The target is a DUF6998 domain-containing protein from Atopobiaceae.

Target sequence: MYELTGRLEKMYPGRHFTPDGHLVGSIGEVFAAERYGISLFRADYETHDGKAPDGRLVQIKATQRRAIAISSEPDYLLVLSIDDRGQLAEVYNGPGRPAWQLVSGRKRPKTGQYQVSLARLRRLNEDVLPEERIPPVA

Starting binder: HSQEEIERYYEEAFSFFKELEEAFRYEGLLTEEEEKEFENLFSEYEKIKAEGMSKKEARELFLKFSELILRVLIRAMKQ

Computed backbone of the complex, before any changes:
Amino acid sequence: MYELTGRLEKMYPGRHFTPDGHLVGSIGEVFAAERYGISLFRADYETHDGKAPDGRLVQIKATQRRAIAISSEPDYLLVLSIDDRGQLAEVYNGPGRPAWQLVSGRKRPKTGQYQVSLARLRRLNEDVLPEERIPPVA
Amino acid sequence: HSQEEIERYYEEAFSFFKELEEAFRYEGLLTEEEEKEFENLFSEYEKIKAEGMSKKEARELFLKFSELILRVLIRAMKQ
């Protein structure tokens, strides 16, 4: 397992693929980036994971769970759910500000990570205009 | 990106997918159906490689592999 995670880290510098409960999500982010043509950044300390073909800076979240964690306001946010067949489904594809506003009024968590439910994100996604979305390339 | 860079990237990715499939098989993580699915996807890879790999075809195949890989990992990690 560590040889495989090490090879993934070589292919996607700055990303960590530890064999823990977040491994599937980390791999899912890589696969989501491929679907949307997002060029992943090397540095893992930035707010954004990569850049869309049109230059937009994007934070990507992929999860099997019912919520994601965000720590700051991204320019654009792409959230995908992962089902038990490994299929990625779009939950939120739009500007980061509306999603951040769901949590920015809360008391800051000790972790600095604000939880946002996928259900709330799906409802918010209904308000995103088609021209605001990052289109998939595949 | 040049055609050479595209081909190198996907060849490296598909080589990794082959190593991953072999590891899954030796660990007994694949169902018989999933073994067949991997065989079919590698056969598709050989076809697109022989015909001249387009970025579109390689990406689509990459994403088919990704779905299958995630499915196996999700099942293995729940145990």
């Amino acid at each position: 397992m560590y040889e495989l995670t090490g090879r993934l880290e070589k292919m996607y510098p700055g990303r960590h693929f530890t064999p823990d409960g977040h491994l599937v999500g980390s791999i899912g982010e890589v696969f989501a980036a491929e679907r949307y043509g997002i060029s992943l950044f090397r540095a893992d300390y930035e707010t954004h994971d990569g850049k869309a073909p049109d230059g937009r800076l994007v934070q990507i979240k992929a999860t099997q769970r019912r919520a994601i964690a965000i720590s700051s306001e991204p320019d654009y946010l792409l959230v995908l759910s992962i089902d038990d067949r490994g299929q990625l489904a779009e939950v939120y594809n739009g500007p980061g500000r509306p999603a951040w506003q769901l949590v920015s009024g809360r008391k800051r968590p000790k972790t600095g990570q604000y939880q946002v439910s996928l259900a709330r994100l799906r409802r918010l996604n209904e308000d995103v205009l088609p021209e605001e979305r990052i289109p998939p390339v595949a | 990106h040049s055609q050479e860079e595209i081909e190198r990237y996907y060849e490296e990715a598909f080589s990794f997918f082959k190593e991953l499939e072999e590891a899954f098989r030796y660990e007994g993580l694949l169902t018989e159906e999933e073994e067949k699915e991997f065989e079919n996807l590698f056969s598709e890879y050989e076809k697109i490689k022989a015909e001249g790999m387009s970025k579109k075809e390689a990406r689509e195949l990459f994403l088919k592999f990704s779905e299958l890989i995630l499915r196996v990992l999700i099942r293995a990690m729940k145990q």

Every structure and outcome here is a computer prediction, with no laboratory measurement behind it.

## S66V

The binder's S66, in helix 3, lies against the target's F31. With valine there, the design is predicted to bind much more tightly, and the swap is kept. V66 still meets F31, and binder residues L63 and E67 join it as F62 and L70 shift away. A nonpolar side chain probably suits the aromatic ring better than a hydroxyl does.

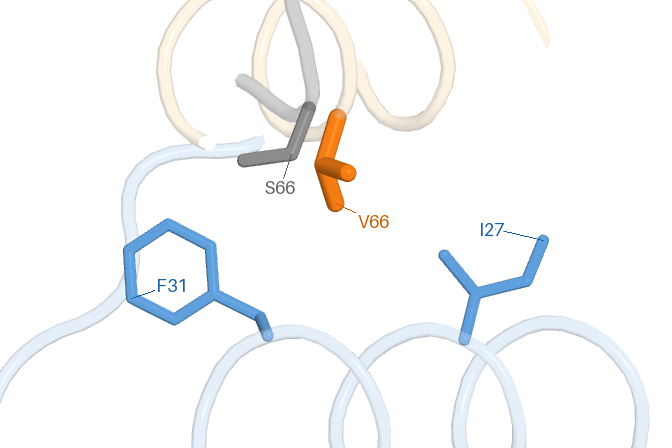
S66V beside target I27 and F31, with the old side chain gray, the new one orange and target residues blue. In every panel, a dashed line is a polar contact in that particular model; the discussion ignores those that don't recur across predictions.

## I74N+K78R

Further along helix 3, I74 rests on target V24, Q64 and D84, while K78 forms a salt bridge with D84. Predicted binding is far weaker for this mutant. R78 preserves the bridge, but N74 trades its packing for a hydrogen bond to the target's D83 backbone, likely a poor exchange.

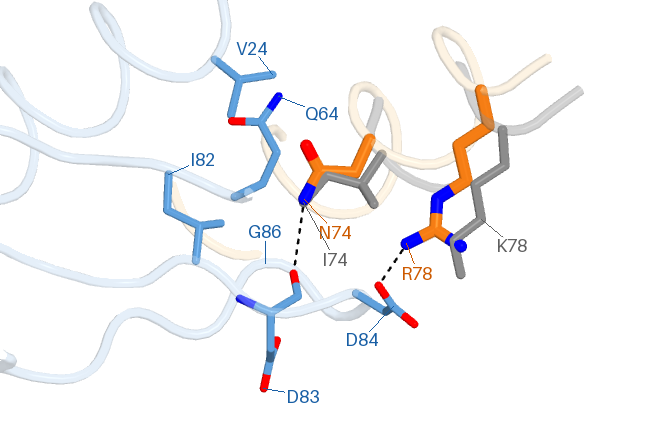
I74N+K78R with target V24, Q64, D83 and D84.

## Y10R+R59N

The binder's Y10, in helix 1, hydrogen-bonds to target E34, and R59, in helix 3, lies against E34 and V137. The mutant is predicted to bind much more weakly, and its position on the target is uncertain. Disturbing two partners of E34 at once may be the cause.

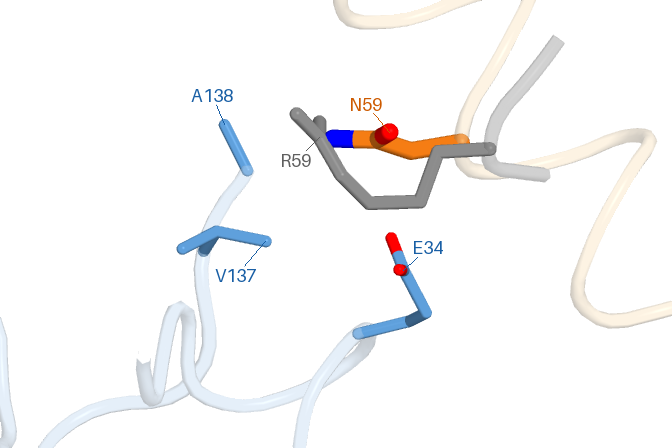
R59N with target E34, V137 and A138.

## A13V+L70P+K78S

Binder A13 grazes target M11, L70 sits against V24, I27 and L88, and K78 pairs with D84. Modelled binding falls sharply, leaving no reliable placement. Proline may disrupt helix 3, though the other swaps could contribute.

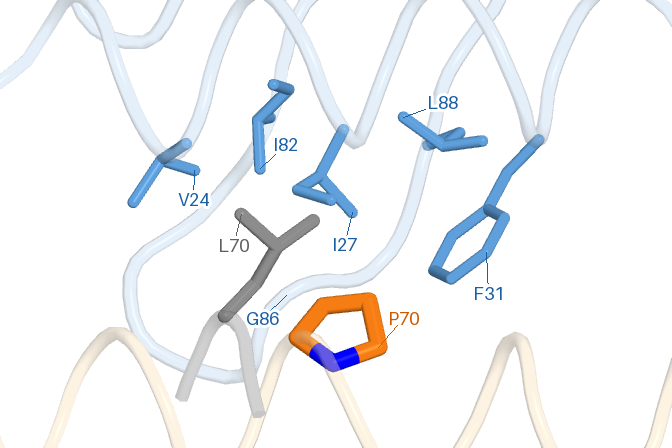
L70P with target V24, I27, F31 and L88.

## Y9V+E12F+F62R

On the binder, Y9 hydrogen-bonds to target Y12, E12 touches M11, and F62 lies over V30 and E34. This combination is expected to bind far more weakly and finds no dependable fit. Losing two aromatic contacts and putting a charge beside target V30 are plausible causes that cannot be separated here.

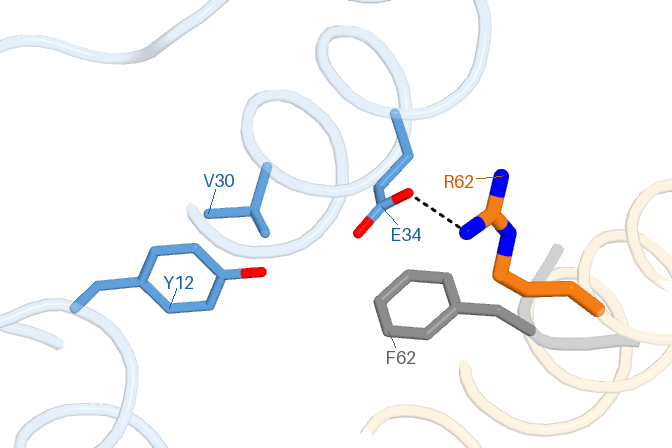
F62R with target Y12, V30 and E34.

## L20F+M53L+K56A

The binder's L20 only just reaches target L4, M53 sits in a loop without a lasting target contact, and K56 touches A138. The mutant is predicted to bind more tightly and becomes the best design so far. F20 settles against target L4, while neither L53 nor A56 holds a contact. The ring's longer reach may explain the gain, but none of these swaps is tested alone.

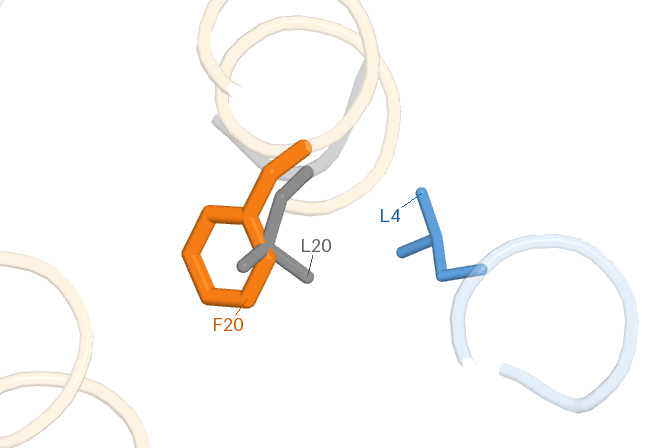
L20F with target L4.

## M77W

Near the end of helix 3, M77 brushes target P19 and L23. Tryptophan weakens predicted binding. W77 does lie against P19, so the contacts leave the loss unexplained.

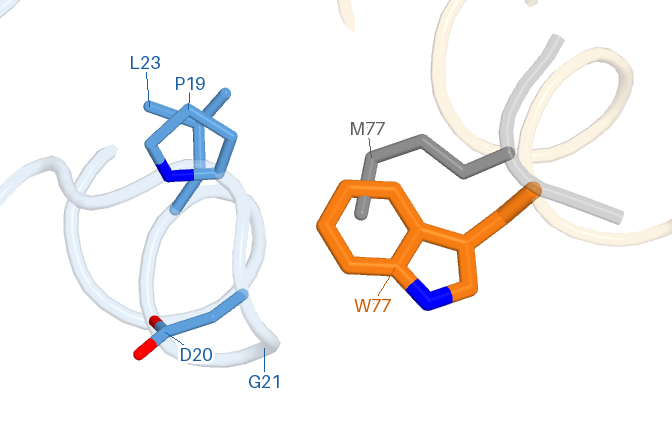
M77W with target P19, D20, G21 and L23.

## Y9F+E67L

Binder Y9 both touches and hydrogen-bonds to target Y12, and E67 leans on F31. The pair is predicted to bind more weakly than the best design so far. F9 contacts target M11 and Y12 without the hydrogen bond, L67 stays on F31, and binder L70 loses target L88. The missing hydroxyl or carboxylate may matter even where packing survives.

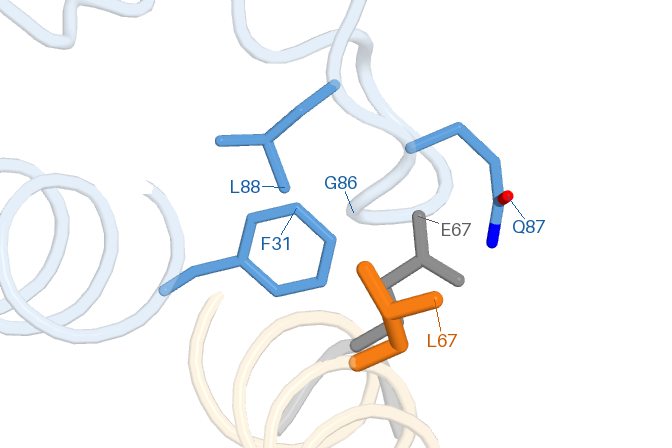
E67L with target F31, G86, Q87 and L88.

## F16Q+E19S+L70M

The binder's F16 covers target L4, R7 and L8. E19 touches L4 and forms a salt bridge with R7, though it also sits near the like-charged E3. L70 meets V24, I27, G86 and L88. Predicted binding is about the same, and the swaps are not kept.

Q16 retains only R7, S19 makes glancing contacts, and M70 exchanges L88 for I82. Either the lost helix 1 contacts are dispensable, or something offsets them, such as the methionine's fit or relief of the repulsion from target E3.

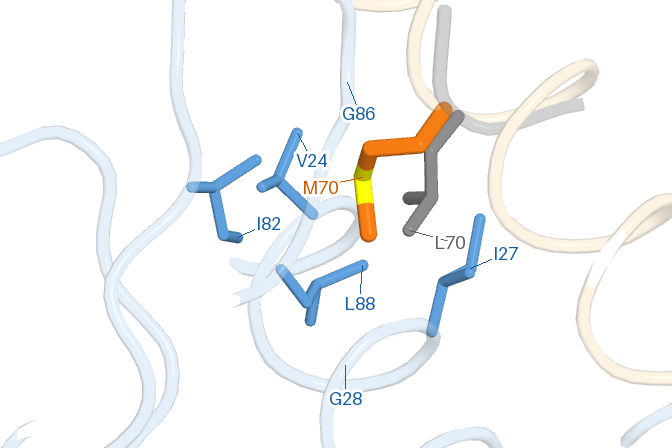
L70M with target V24, I27, I82, G86 and L88.

## E12Q+A13S+E67A

Binder E12 touches target M11 and makes a backbone hydrogen bond with R7, A13 skims M11, and E67 rests on F31. Together the swaps are predicted to bind far more weakly. Q12 has no persistent contact, S13 still skims M11, and A67 leaves F31. Binder L70 also loses target L88. Thinner contact along both helices probably accounts for the drop.

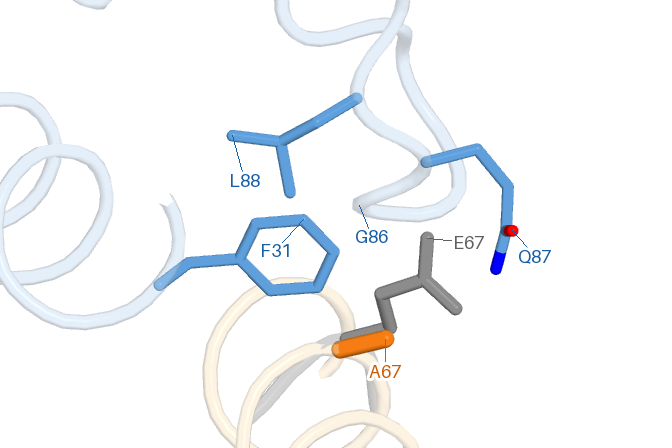
E67A with target F31, G86, Q87 and L88.

## M77F+K78H

In the best design so far, M77 lightly touches target P19 and L23, and K78 only brushes D84. Computed binding hardly changes, and the pair is set aside. F77 reaches target M1, while H78 makes no regular contact. These outer contacts may count for little, or the changes may cancel.

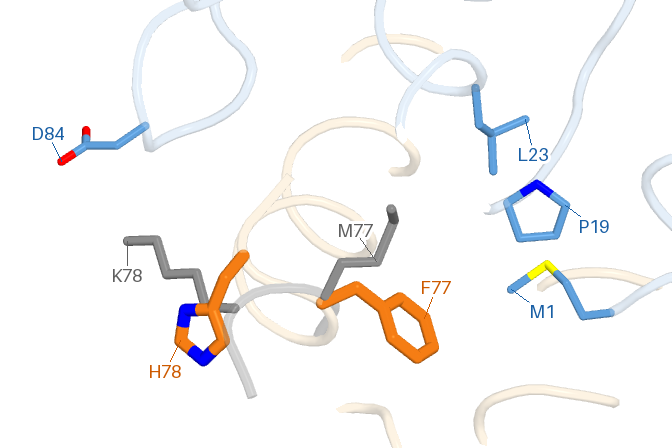
M77F+K78H with target M1, P19, L23 and D84.

## F16L+L63A+I69V

Binder F16 lies on target L4, R7 and L8, L63 spans F31, E34 and R35, and I69 has no stable target contact. The prediction is for much weaker binding. L16 shifts to R7 and M11, A63 keeps only F31, and V69 stays out of contact. Binder E67 leaves F31 and hydrogen-bonds to target Q87. Since an earlier mutant tolerates losing F16, the shortened side chain at 63 is the likelier culprit.

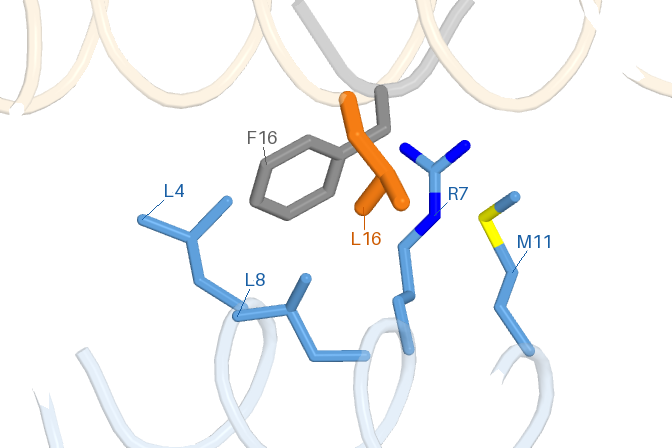
F16L with target L4, R7, L8 and M11.

## E19K+E67Q+M77Q

The binder's E19 pairs with target R7, E67 sits on F31, and M77 grazes P19 and L23. This mutant is expected to bind more weakly. K19 places a positive charge beside R7, Q67 remains on F31, and Q77 brushes V24 and Q64. Repulsion from R7 is a reasonable explanation, although every mutant that replaces E67 also loses ground.

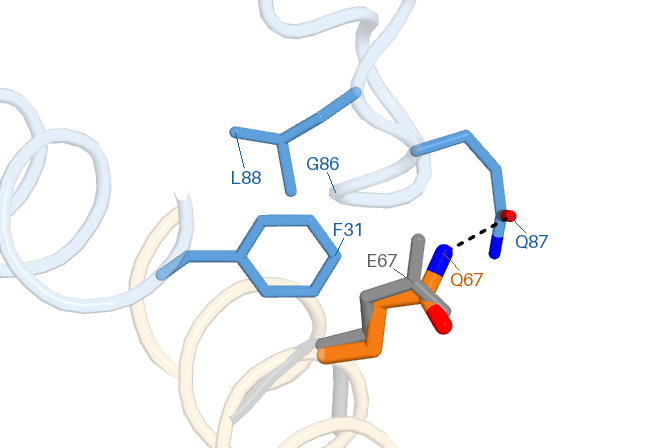
E67Q with target F31, G86, Q87 and L88.

## A13D+L73F

Binder A13 is just within reach of target M11, and L73 lies against L23. Predicted binding drops steeply. D13 presses on M11, and F73 spreads across target M1, L4, L23 and I27. Meanwhile binder Y9 loses its hydrogen bond to target Y12, and binder E12 leaves M11. A carboxylate against methionine may unsettle this part of helix 1.

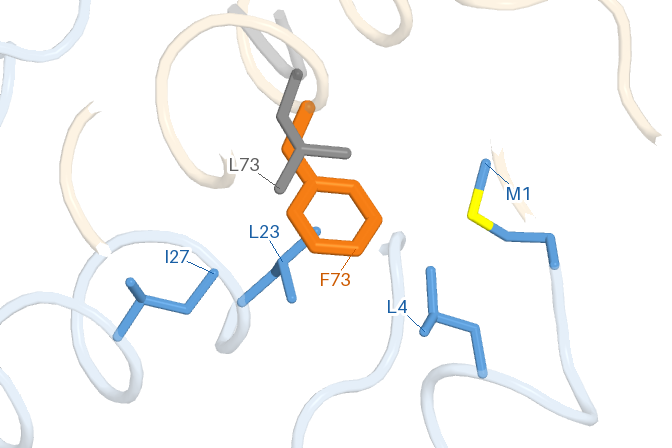
L73F with target M1, L4, L23 and I27.

## L73F

Here the binder's L73, which touches target L23, is the only residue changed. The design is predicted to bind more weakly, though the loss is smaller than with A13D included, suggesting that both swaps carry a cost. F73 contacts target M1, L23 and I27, so wider contact does not ensure a better fit; the ring may be too bulky.

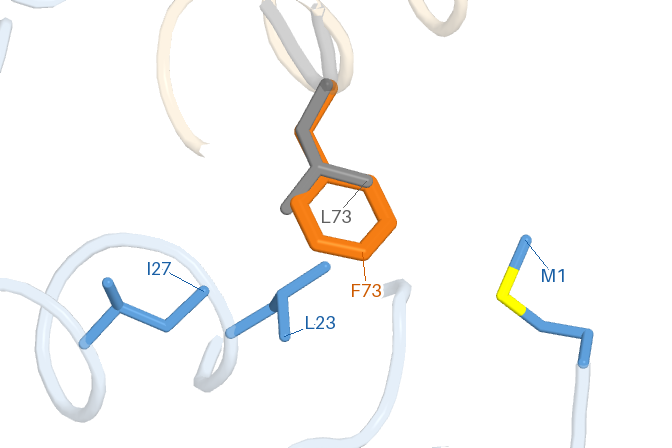
L73F alone with target M1, L23 and I27.

## F16V+M77E

Binder F16 contacts target L4, R7 and L8, while M77 sits loosely by P19 and L23. The mutant is predicted to bind more tightly, and both swaps are kept. V16 retains R7 and L8, E77 grazes V24 and Q64, and binder E12 gains a salt bridge with target R7. Valine may leave room for that pairing, but smaller size alone does not explain it, since the glutamine and leucine mutants show no such gain. E77 could also contribute.

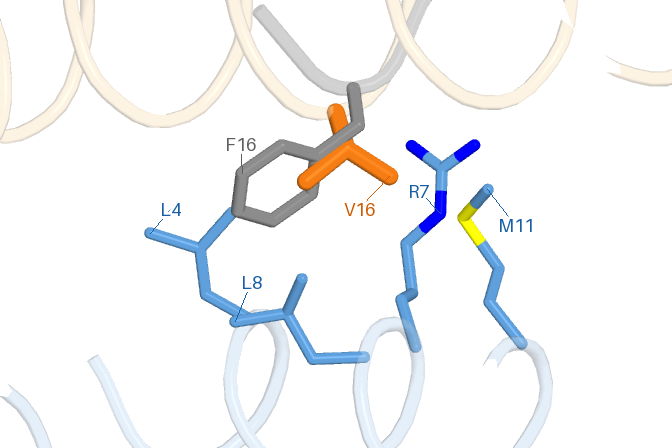
F16V with target L4, R7, L8 and M11.

## What the predictions favor

The best design overall carries F16V+L20F+M53L+K56A+S66V+M77E. It is predicted to bind far more tightly than the start, with a confidently modelled interface.

Final binder: HSQEEIERYYEEAFSVFKEFEEAFRYEGLLTEEEEKEFENLFSEYEKIKAEGLSKAEARELFLKFVELILRVLIRAEKQ

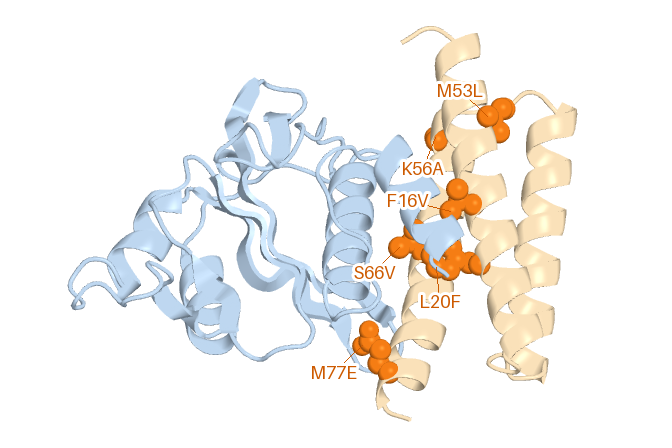
The final complex, with the target pale blue, the binder pale orange and side chains that differ from the start as orange spheres.

The predictions favor a largely nonpolar face on helix 3. The clearest evidence is for valine at binder position 66, against target F31. Around it, F62 and L63 cover target V30, F31, E34 and R35, while L70, L73 and I74 meet L23, V24 and I27. Methionine appears tolerable at 70. On helix 1, V16 and F20 cover target L4 and L8, although each arrives with other swaps.

Polar partners complete the modelled interface. Binder E12 and E19 pair with target R7, Y10 and R59 hold target E34, and Y9 hydrogen-bonds to target Y12. Binder E67 lies on F31 and hydrogen-bonds to the L88 backbone, while K78 reaches D84, a contact that seems less essential.

Single swaps argue against phenylalanine at binder position 73 and tryptophan at 77. With less certainty, the combined mutants argue against aspartate at 13, a positive charge at 19 or 62, alanine at 63, proline at 70, asparagine at 74, and replacing E67 or the partners of target E34.